Designing a minibinder for a plant leucine-rich repeat protein

The target is a leucine-rich repeat-containing N-terminal plant-type domain-containing protein from Pentapetalae.

Target sequence: MMDFNRFIKLLSMLMFVLSLCMKLNSVSTAEVRCIERERQALLTFKHDLVDANGVLSSWGSEEDKRECCKWKGVSCSNGTGHVISLDLYTSPYDGLHLKAKLSPSLLELQHLNYLDLSFNDFGGSEIPRFIGSFKNLRHLRLR

Starting binder: MLKFKGGIDVDLTDVDDKEISRYLQYLVEYNHYYNEKGIEPDFSNITLEKLKEELKDVDFEIEED

Modelled complex:
Amino acid sequence: MMDFNRFIKLLSMLMFVLSLCMKLNSVSTAEVRCIERERQALLTFKHDLVDANGVLSSWGSEEDKRECCKWKGVSCSNGTGHVISLDLYTSPYDGLHLKAKLSPSLLELQHLNYLDLSFNDFGGSEIPRFIGSFKNLRHLRLR
Amino acid sequence: MLKFKGGIDVDLTDVDDKEISRYLQYLVEYNHYYNEKGIEPDFSNITLEKLKEELKDVDFEIEED
Repeated sequence: MMDFNRFIKLLSMLMFVLSLCMKLNSVSTAEVRCIERERQALLTFKHDLVDANGVLSSWGSEEDKRECCKWKGVSCSNGTGHVISLDLYTSPYDGLHLKAKLSPSLLELQHLNYLDLSFNDFGGSEIPRFIGSFKNLRHLRLR
Repeated sequence: MLKFKGGIDVDLTDVDDKEISRYLQYLVEYNHYYNEKGIEPDFSNITLEKLKEELKDVDFEIEED
């Protein structure tokens, strides 16, 4: 026989869970626009780089860096939160540039409209073949 | 070590949504074609107007698959 105290605790937990489900449907914290799948794609891209000078230090998996739309070089659509711009231009005069292969993980950014990777060392002059698979990329800069 | 000349700075704002991949793929294939020949690819003359000219008369039924 379930005692009254256990019964009340079960009801409270059920009501709490239902309240959380309703909050997820009616009140979302809109402060984080960043889509997690796209954030992970950017983190995978960063992981494949050598960033000796900390150009991408604002990129990270830390809790205070969940909003990838605020990361250096990253811009998102205000309406959907998709990443639409990736600007990793580095000044040729500072010698602060990224090195490594361009990761095909960037293809997860299917809404990407603008890509600038100028003045970085991505393993020579070859354009990765996956660049041709972007369907919305209207601005491409590789200097 | 091979690299490309002239840099790439392409603005496809006025290109039809369906055609964007085709323009990007042209750049990719151009680069790889000359790299396979051991020739530094030259992008100095690759403008949007050049791309439009290269792609307007291409018989795309030449897809080999």

All structures and binding effects here are computed predictions, not experimental measurements.

What does I8V+N31D do to the starting binder? Its strand residue Ile8 packs against the target's Ile127, Leu140 and Leu142, and its helix residue Asn31 against Ile127. Predicted affinity is much lower. The mutant has no reliable pose, so contacts cannot explain why.

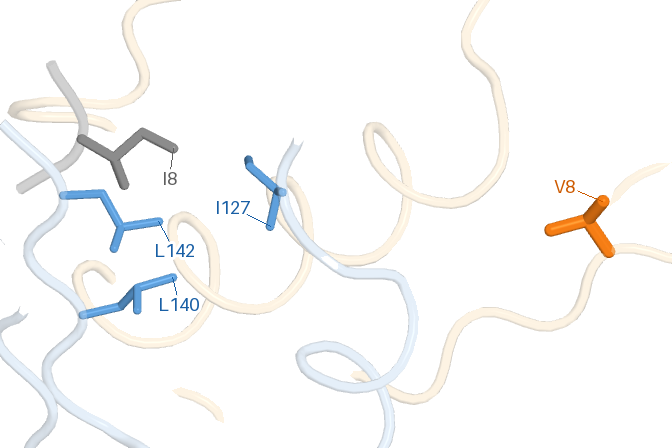
I8V on the earlier pose near target Ile127, Leu140 and Leu142, with the old side chain gray, the new orange and the target blue. Only one of the repeated predictions is pictured each time, with dashes for its possible hydrogen bonds; the text follows the consensus of the predictions, so the two can differ.

What about I8V+T13D+N31D? The additional swap replaces the binder's loop residue Thr13, which hydrogen-bonds to the target's Arg138 and His139. Again predicted affinity is far lower, and no dependable pose emerges.

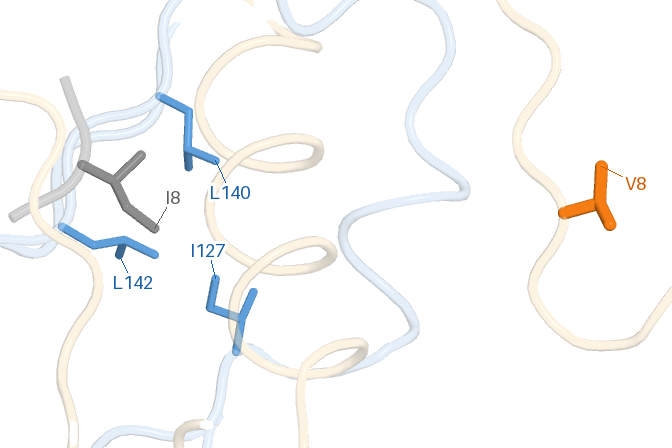
I8V on the earlier pose near target Ile127, Leu140 and Leu142.

How does L12D+V15D fare? Both loop residues hydrogen-bond through their backbones to the target's Arg138, and Leu12 also packs against it. The mutant's predicted affinity is much lower, and its placement uncertain. Aspartates might seem to suit an arginine, but crowding charges here may disturb the loop.

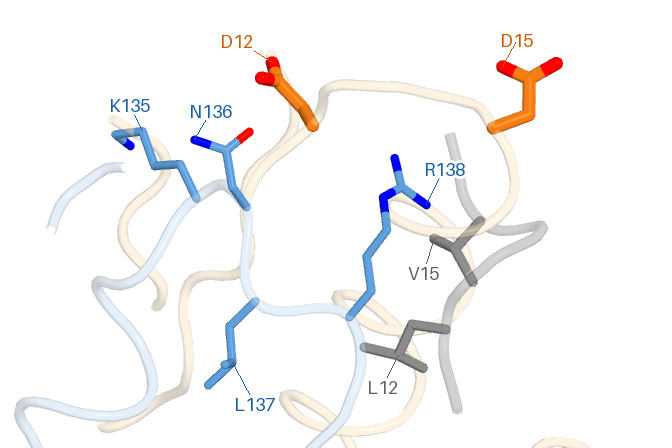
L12D+V15D on the earlier pose near target Lys135, Asn136, Leu137 and Arg138.

And I8V+L12A, which trims the side chains facing the target's hydrophobic patch and Arg138? Predicted affinity is higher, and this becomes the working design. Both positions keep their contacts, including backbone hydrogen bonds to Leu142 and Arg138, while the binder's Asp65 gains a salt bridge with the target's Lys135. The extra bulk seems unnecessary, though neither swap can be credited alone.

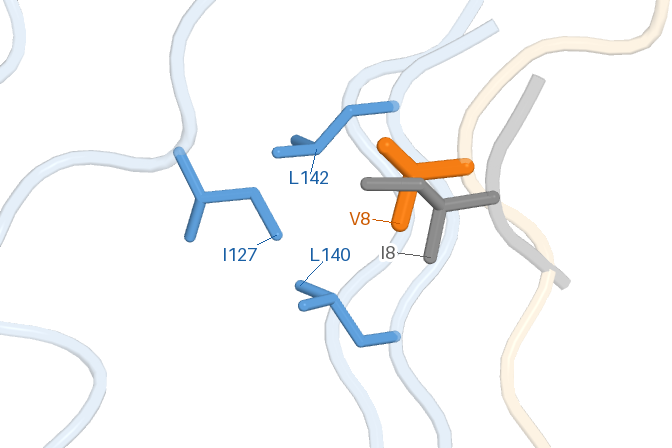
I8V near target Ile127, Leu140 and Leu142.

What follows from G6Y+S21Q+N35T? Gly6 has no stable contact, Ser21 grazes the target's Gly132 and Phe134, and Asn35 rests on its Glu126. The result is far lower predicted affinity. Tyr6 and Gln21 only brush the target and Thr35 stays on Glu126, while the binder's Val8 loses Ile127 and its Leu24 loses Phe134. Weakened hydrophobic packing may be responsible.

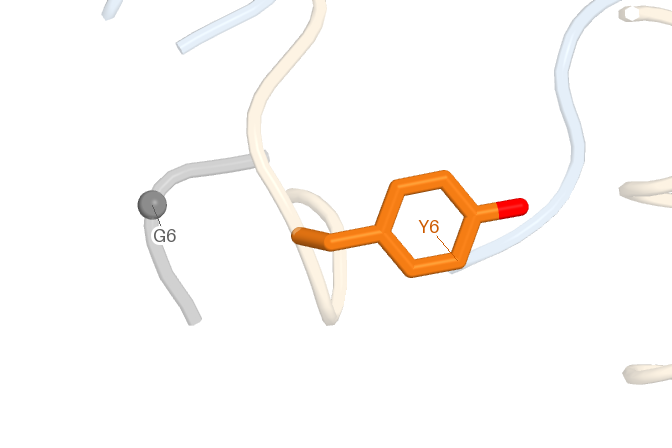
G6Y, with the old binder laid onto the new pose and no target residue close enough to draw.

Where does D11E+I20L+D65K lead? Asp11 skims the target's Arg138 and His139, Ile20 packs against Lys135 and Arg138, and Asp65 pairs with Lys135. Predicted affinity is much lower, without a trustworthy pose. Reversing the charge opposite Lys135 is a plausible cause, but is not tested alone.

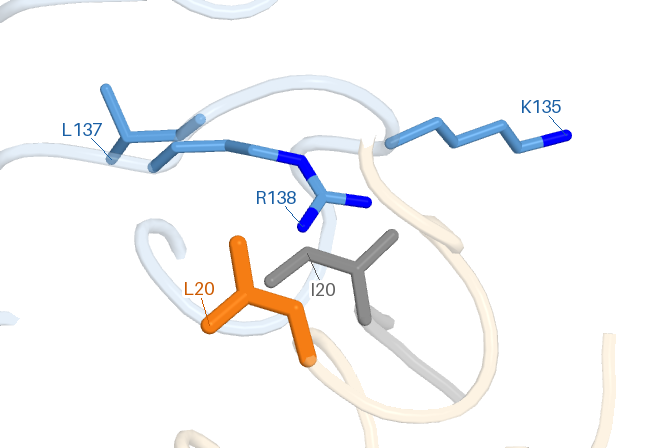
I20L on the earlier pose near target Lys135, Leu137 and Arg138.

What happens with V28W+N31W on the helix? Val28 sits against the target's Arg129 and Ile131, while Asn31 now both packs on Ile127 and hydrogen-bonds to its backbone. This mutant has lower predicted affinity. Both tryptophans touch Ile127, and Trp28 bonds to its backbone, but the binder's His32 loses its hold on Glu126, Ile127 and Arg129. The large rings may displace it.

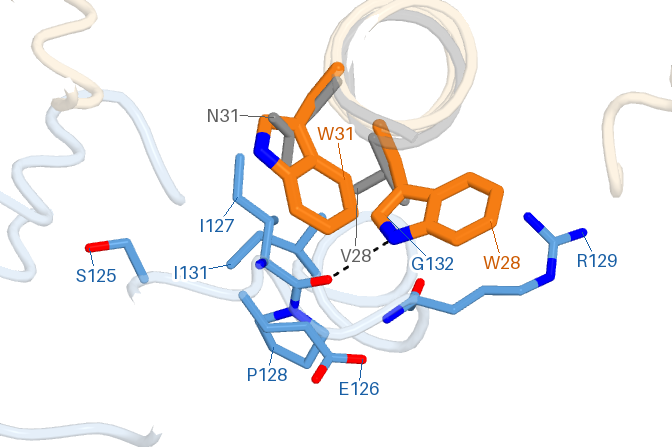
V28W+N31W beside the target stretch from Ser125 to Gly132.

How does L27W+H32K+D65W compare? Leu27 lightly touches the target's Ile127 and Leu140, His32 packs on Glu126 and Arg129 and hydrogen-bonds to Ile127 and Arg129, and Asp65 pairs with Lys135. Predicted affinity ends up far lower. Lys32 forms a salt bridge with Glu126, Trp65 lies on Ser133 and Lys135, and Trp27 hardly reaches Ile127. The binder's Val8, Leu24 and Val28 all lose packing, which probably outweighs the gains.

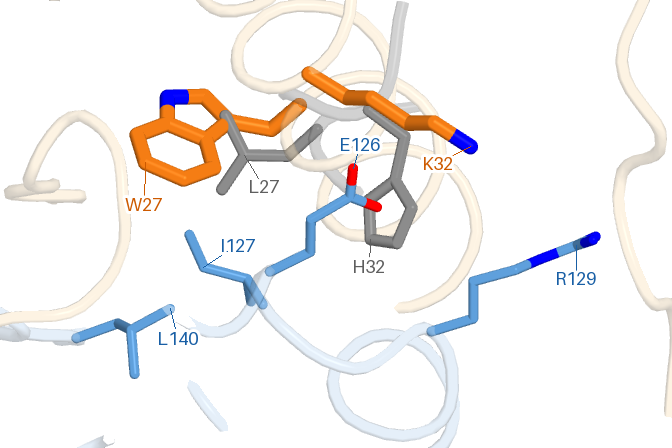
H32K and L27W near target Glu126, Ile127, Arg129 and Leu140.

What of V8I+V28E? Val8 covers the target's Ile127, Leu140 and Leu142, and Val28 meets Arg129 and Ile131. Much lower affinity is predicted, and no pose is convincing. Glutamate could pair with Arg129, but burying its charge against Ile131 may cost more.

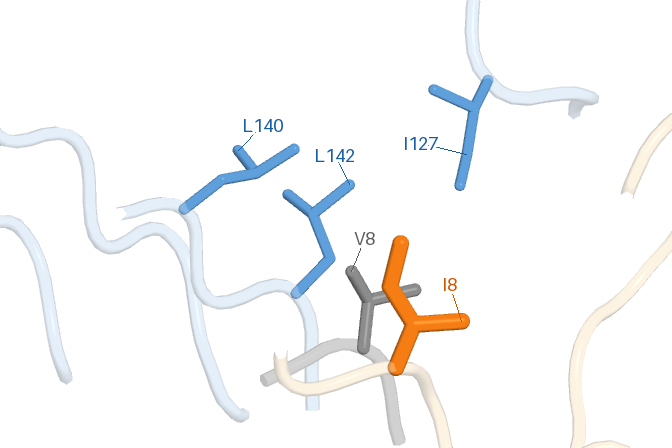
V8I near target Ile127, Leu140 and Leu142.

What does L2A+N31D bring? Leu2 makes no lasting contact, and Asn31 packs and hydrogen-bonds at the target's Ile127. Predicted affinity is higher, so the working design takes both swaps. Ala2 stays clear and Asp31 keeps the same interactions, leaving the gain unexplained by contacts. Val8 and Asp31 fared badly together in the first mutant, so their effect appears to depend on the surrounding sequence.

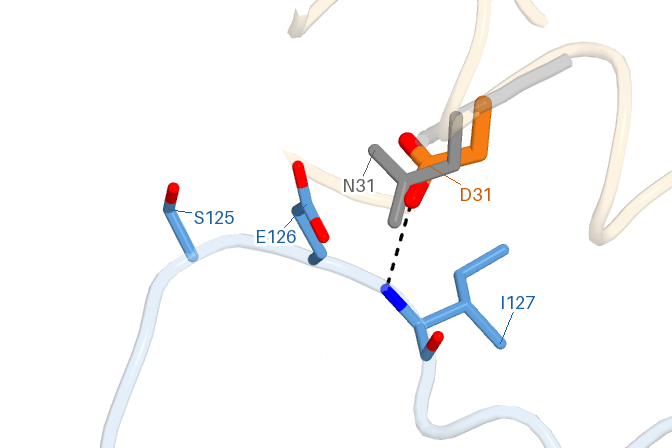
N31D near target Ser125, Glu126 and Ile127.

What if V8I+D31N restores the starting residues at these two positions, both touching the target's Ile127? The mutant comes out with lower predicted affinity. Ile8 no longer packs on Leu142, Asn31 lacks the hydrogen bond to Ile127's backbone, and the binder's Ile20 loses Leu137. Any of these might contribute.

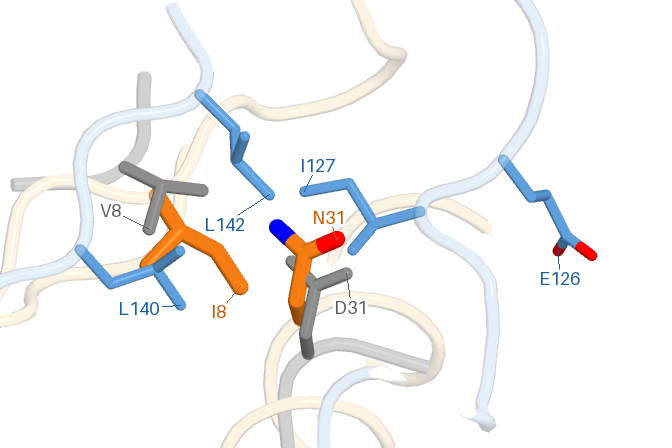
V8I+D31N near target Glu126, Ile127, Leu140 and Leu142.

How does V10M+Q25E turn out? Val10 pairs backbone to backbone with the target's Leu140, and Gln25 rests on Gly132. Predicted affinity is far lower. Met10 adds packing on Arg138, His139 and Leu140, and Glu25 stays on Gly132, but the binder's Val8 loses Leu142. The longer side chain may unsettle the strand, or the new charge may be unwelcome.

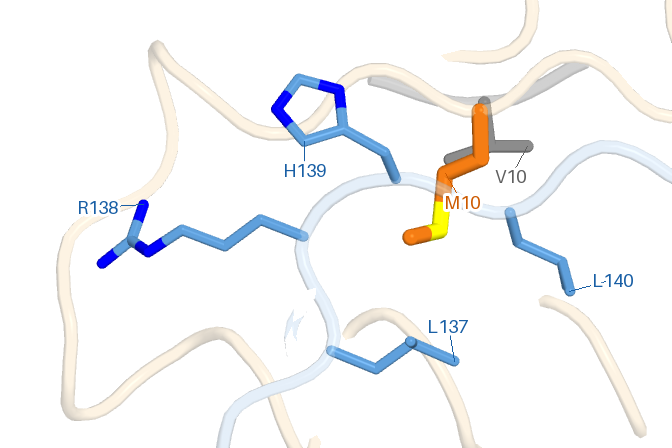
V10M near target Leu137, Arg138, His139 and Leu140.

What comes of D31A+N35H? Asp31 packs and hydrogen-bonds at the target's Ile127, and Asn35 leans on Glu126. Here predicted affinity is lower. Both positions keep their packing, but alanine's side chain cannot hydrogen-bond, and the binder's Ile20 loses Leu137. The missing bond is a possible cause.

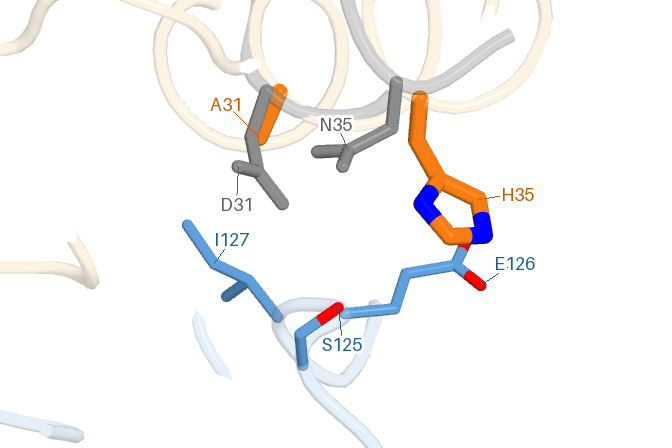
D31A+N35H near target Ser125, Glu126 and Ile127.

And D31N+H32K? Asp31 holds the target's Ile127, while His32 only grazes Glu126 and Arg129 in this working design. Predicted affinity is about the same, and neither swap is kept. Asn31 bonds to the backbone of Ser125 instead, perhaps compensating, and Lys32 finds no steady partner.

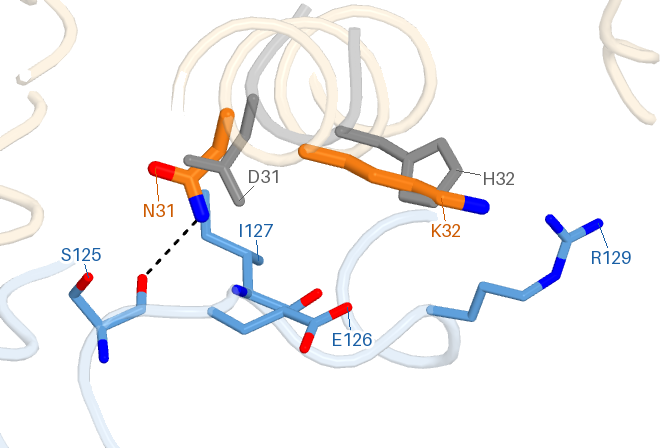
D31N+H32K near target Ser125, Glu126, Ile127 and Arg129.

What is the effect of F4Y+D9T+D31A? Phe4 packs against the target's Phe119 and Arg143, Asp9 forms a salt bridge with Arg141, and Asp31 bonds to Ile127. Lower affinity is predicted. Tyr4 moves to Glu126, Thr9 trades the salt bridge for a hydrogen bond to Arg143, and Ala31 retains only packing. Losing both acidic side chains may be the cost.

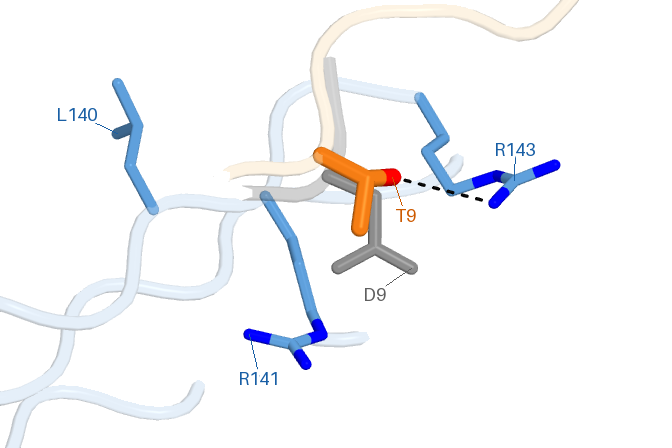
D9T near target Leu140, Arg141 and Arg143.

How does D16P+I20L+N35R do? Asp16 brushes the target's Arg138, Ile20 packs on Leu137 and Arg138, and Asn35 on Glu126. Predicted affinity is higher, and all three swaps join the working design. Pro16 still only brushes Arg138, Leu20 packs on Asn136 and Arg138, and Arg35 lies along Ser125 and Glu126, hydrogen-bonding to Ser125. Proline may steady the start of the helix, and arginine may suit acidic Glu126, but their contributions cannot be separated.

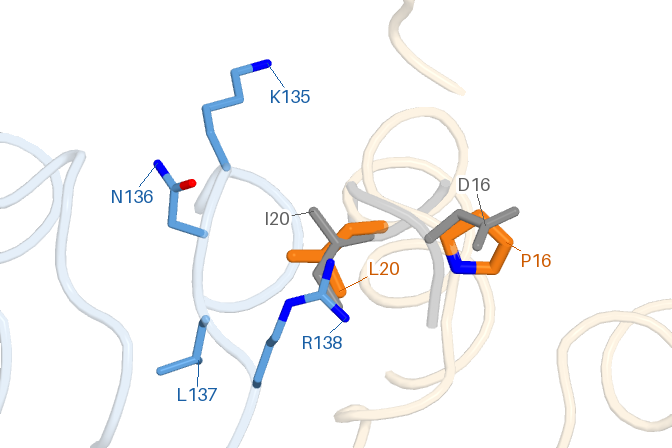
I20L and D16P near target Lys135, Asn136, Leu137 and Arg138.

This is the best design overall, carrying L2A+I8V+L12A+D16P+I20L+N31D+N35R. Its modelled interface is confident and its predicted affinity far higher than the starting binder's.

Final binder: MAKFKGGVDVDATDVPDKELSRYLQYLVEYDHYYREKGIEPDFSNITLEKLKEELKDVDFEIEED

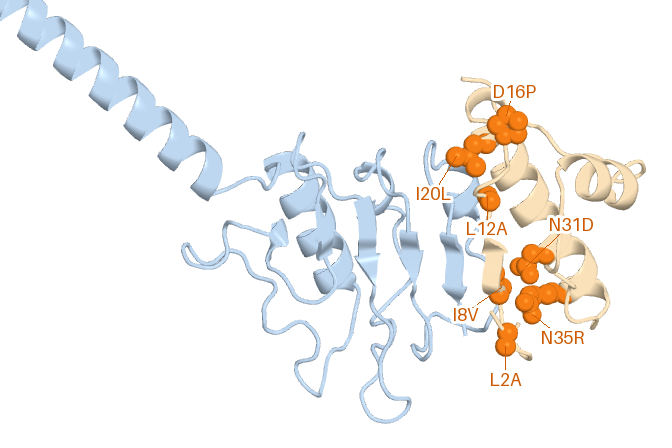
The final complex, with the target pale blue, the binder pale orange and the changed side chains as orange spheres.

The predictions favor a binder strand that pairs with the backbone of the target's Leu140 and Leu142, with compact valines at binder positions 8 and 10 and Asp9 facing Arg141. In the following loop, the backbones of Ala12, Thr13 and Val15 hold the target's Arg138, aided by a salt bridge from Asp17.

Along the binder's helix, they favor moderately sized hydrophobic side chains at 20, 24, 27 and 28, against the target's Arg138, Phe134, Ile127 and Ile131 respectively. Polar residues complete the interface: Glu29 pairs with the target's Arg129, Asp31 and His32 hydrogen-bond to Ile127's backbone, and Arg35 reaches Ser125.

The predictions argue against tryptophans on this helix face, glutamate at 28, aspartates at both 12 and 15, and alanine at 31. Each was tried only alongside other swaps, so these cautions apply most firmly to the combinations.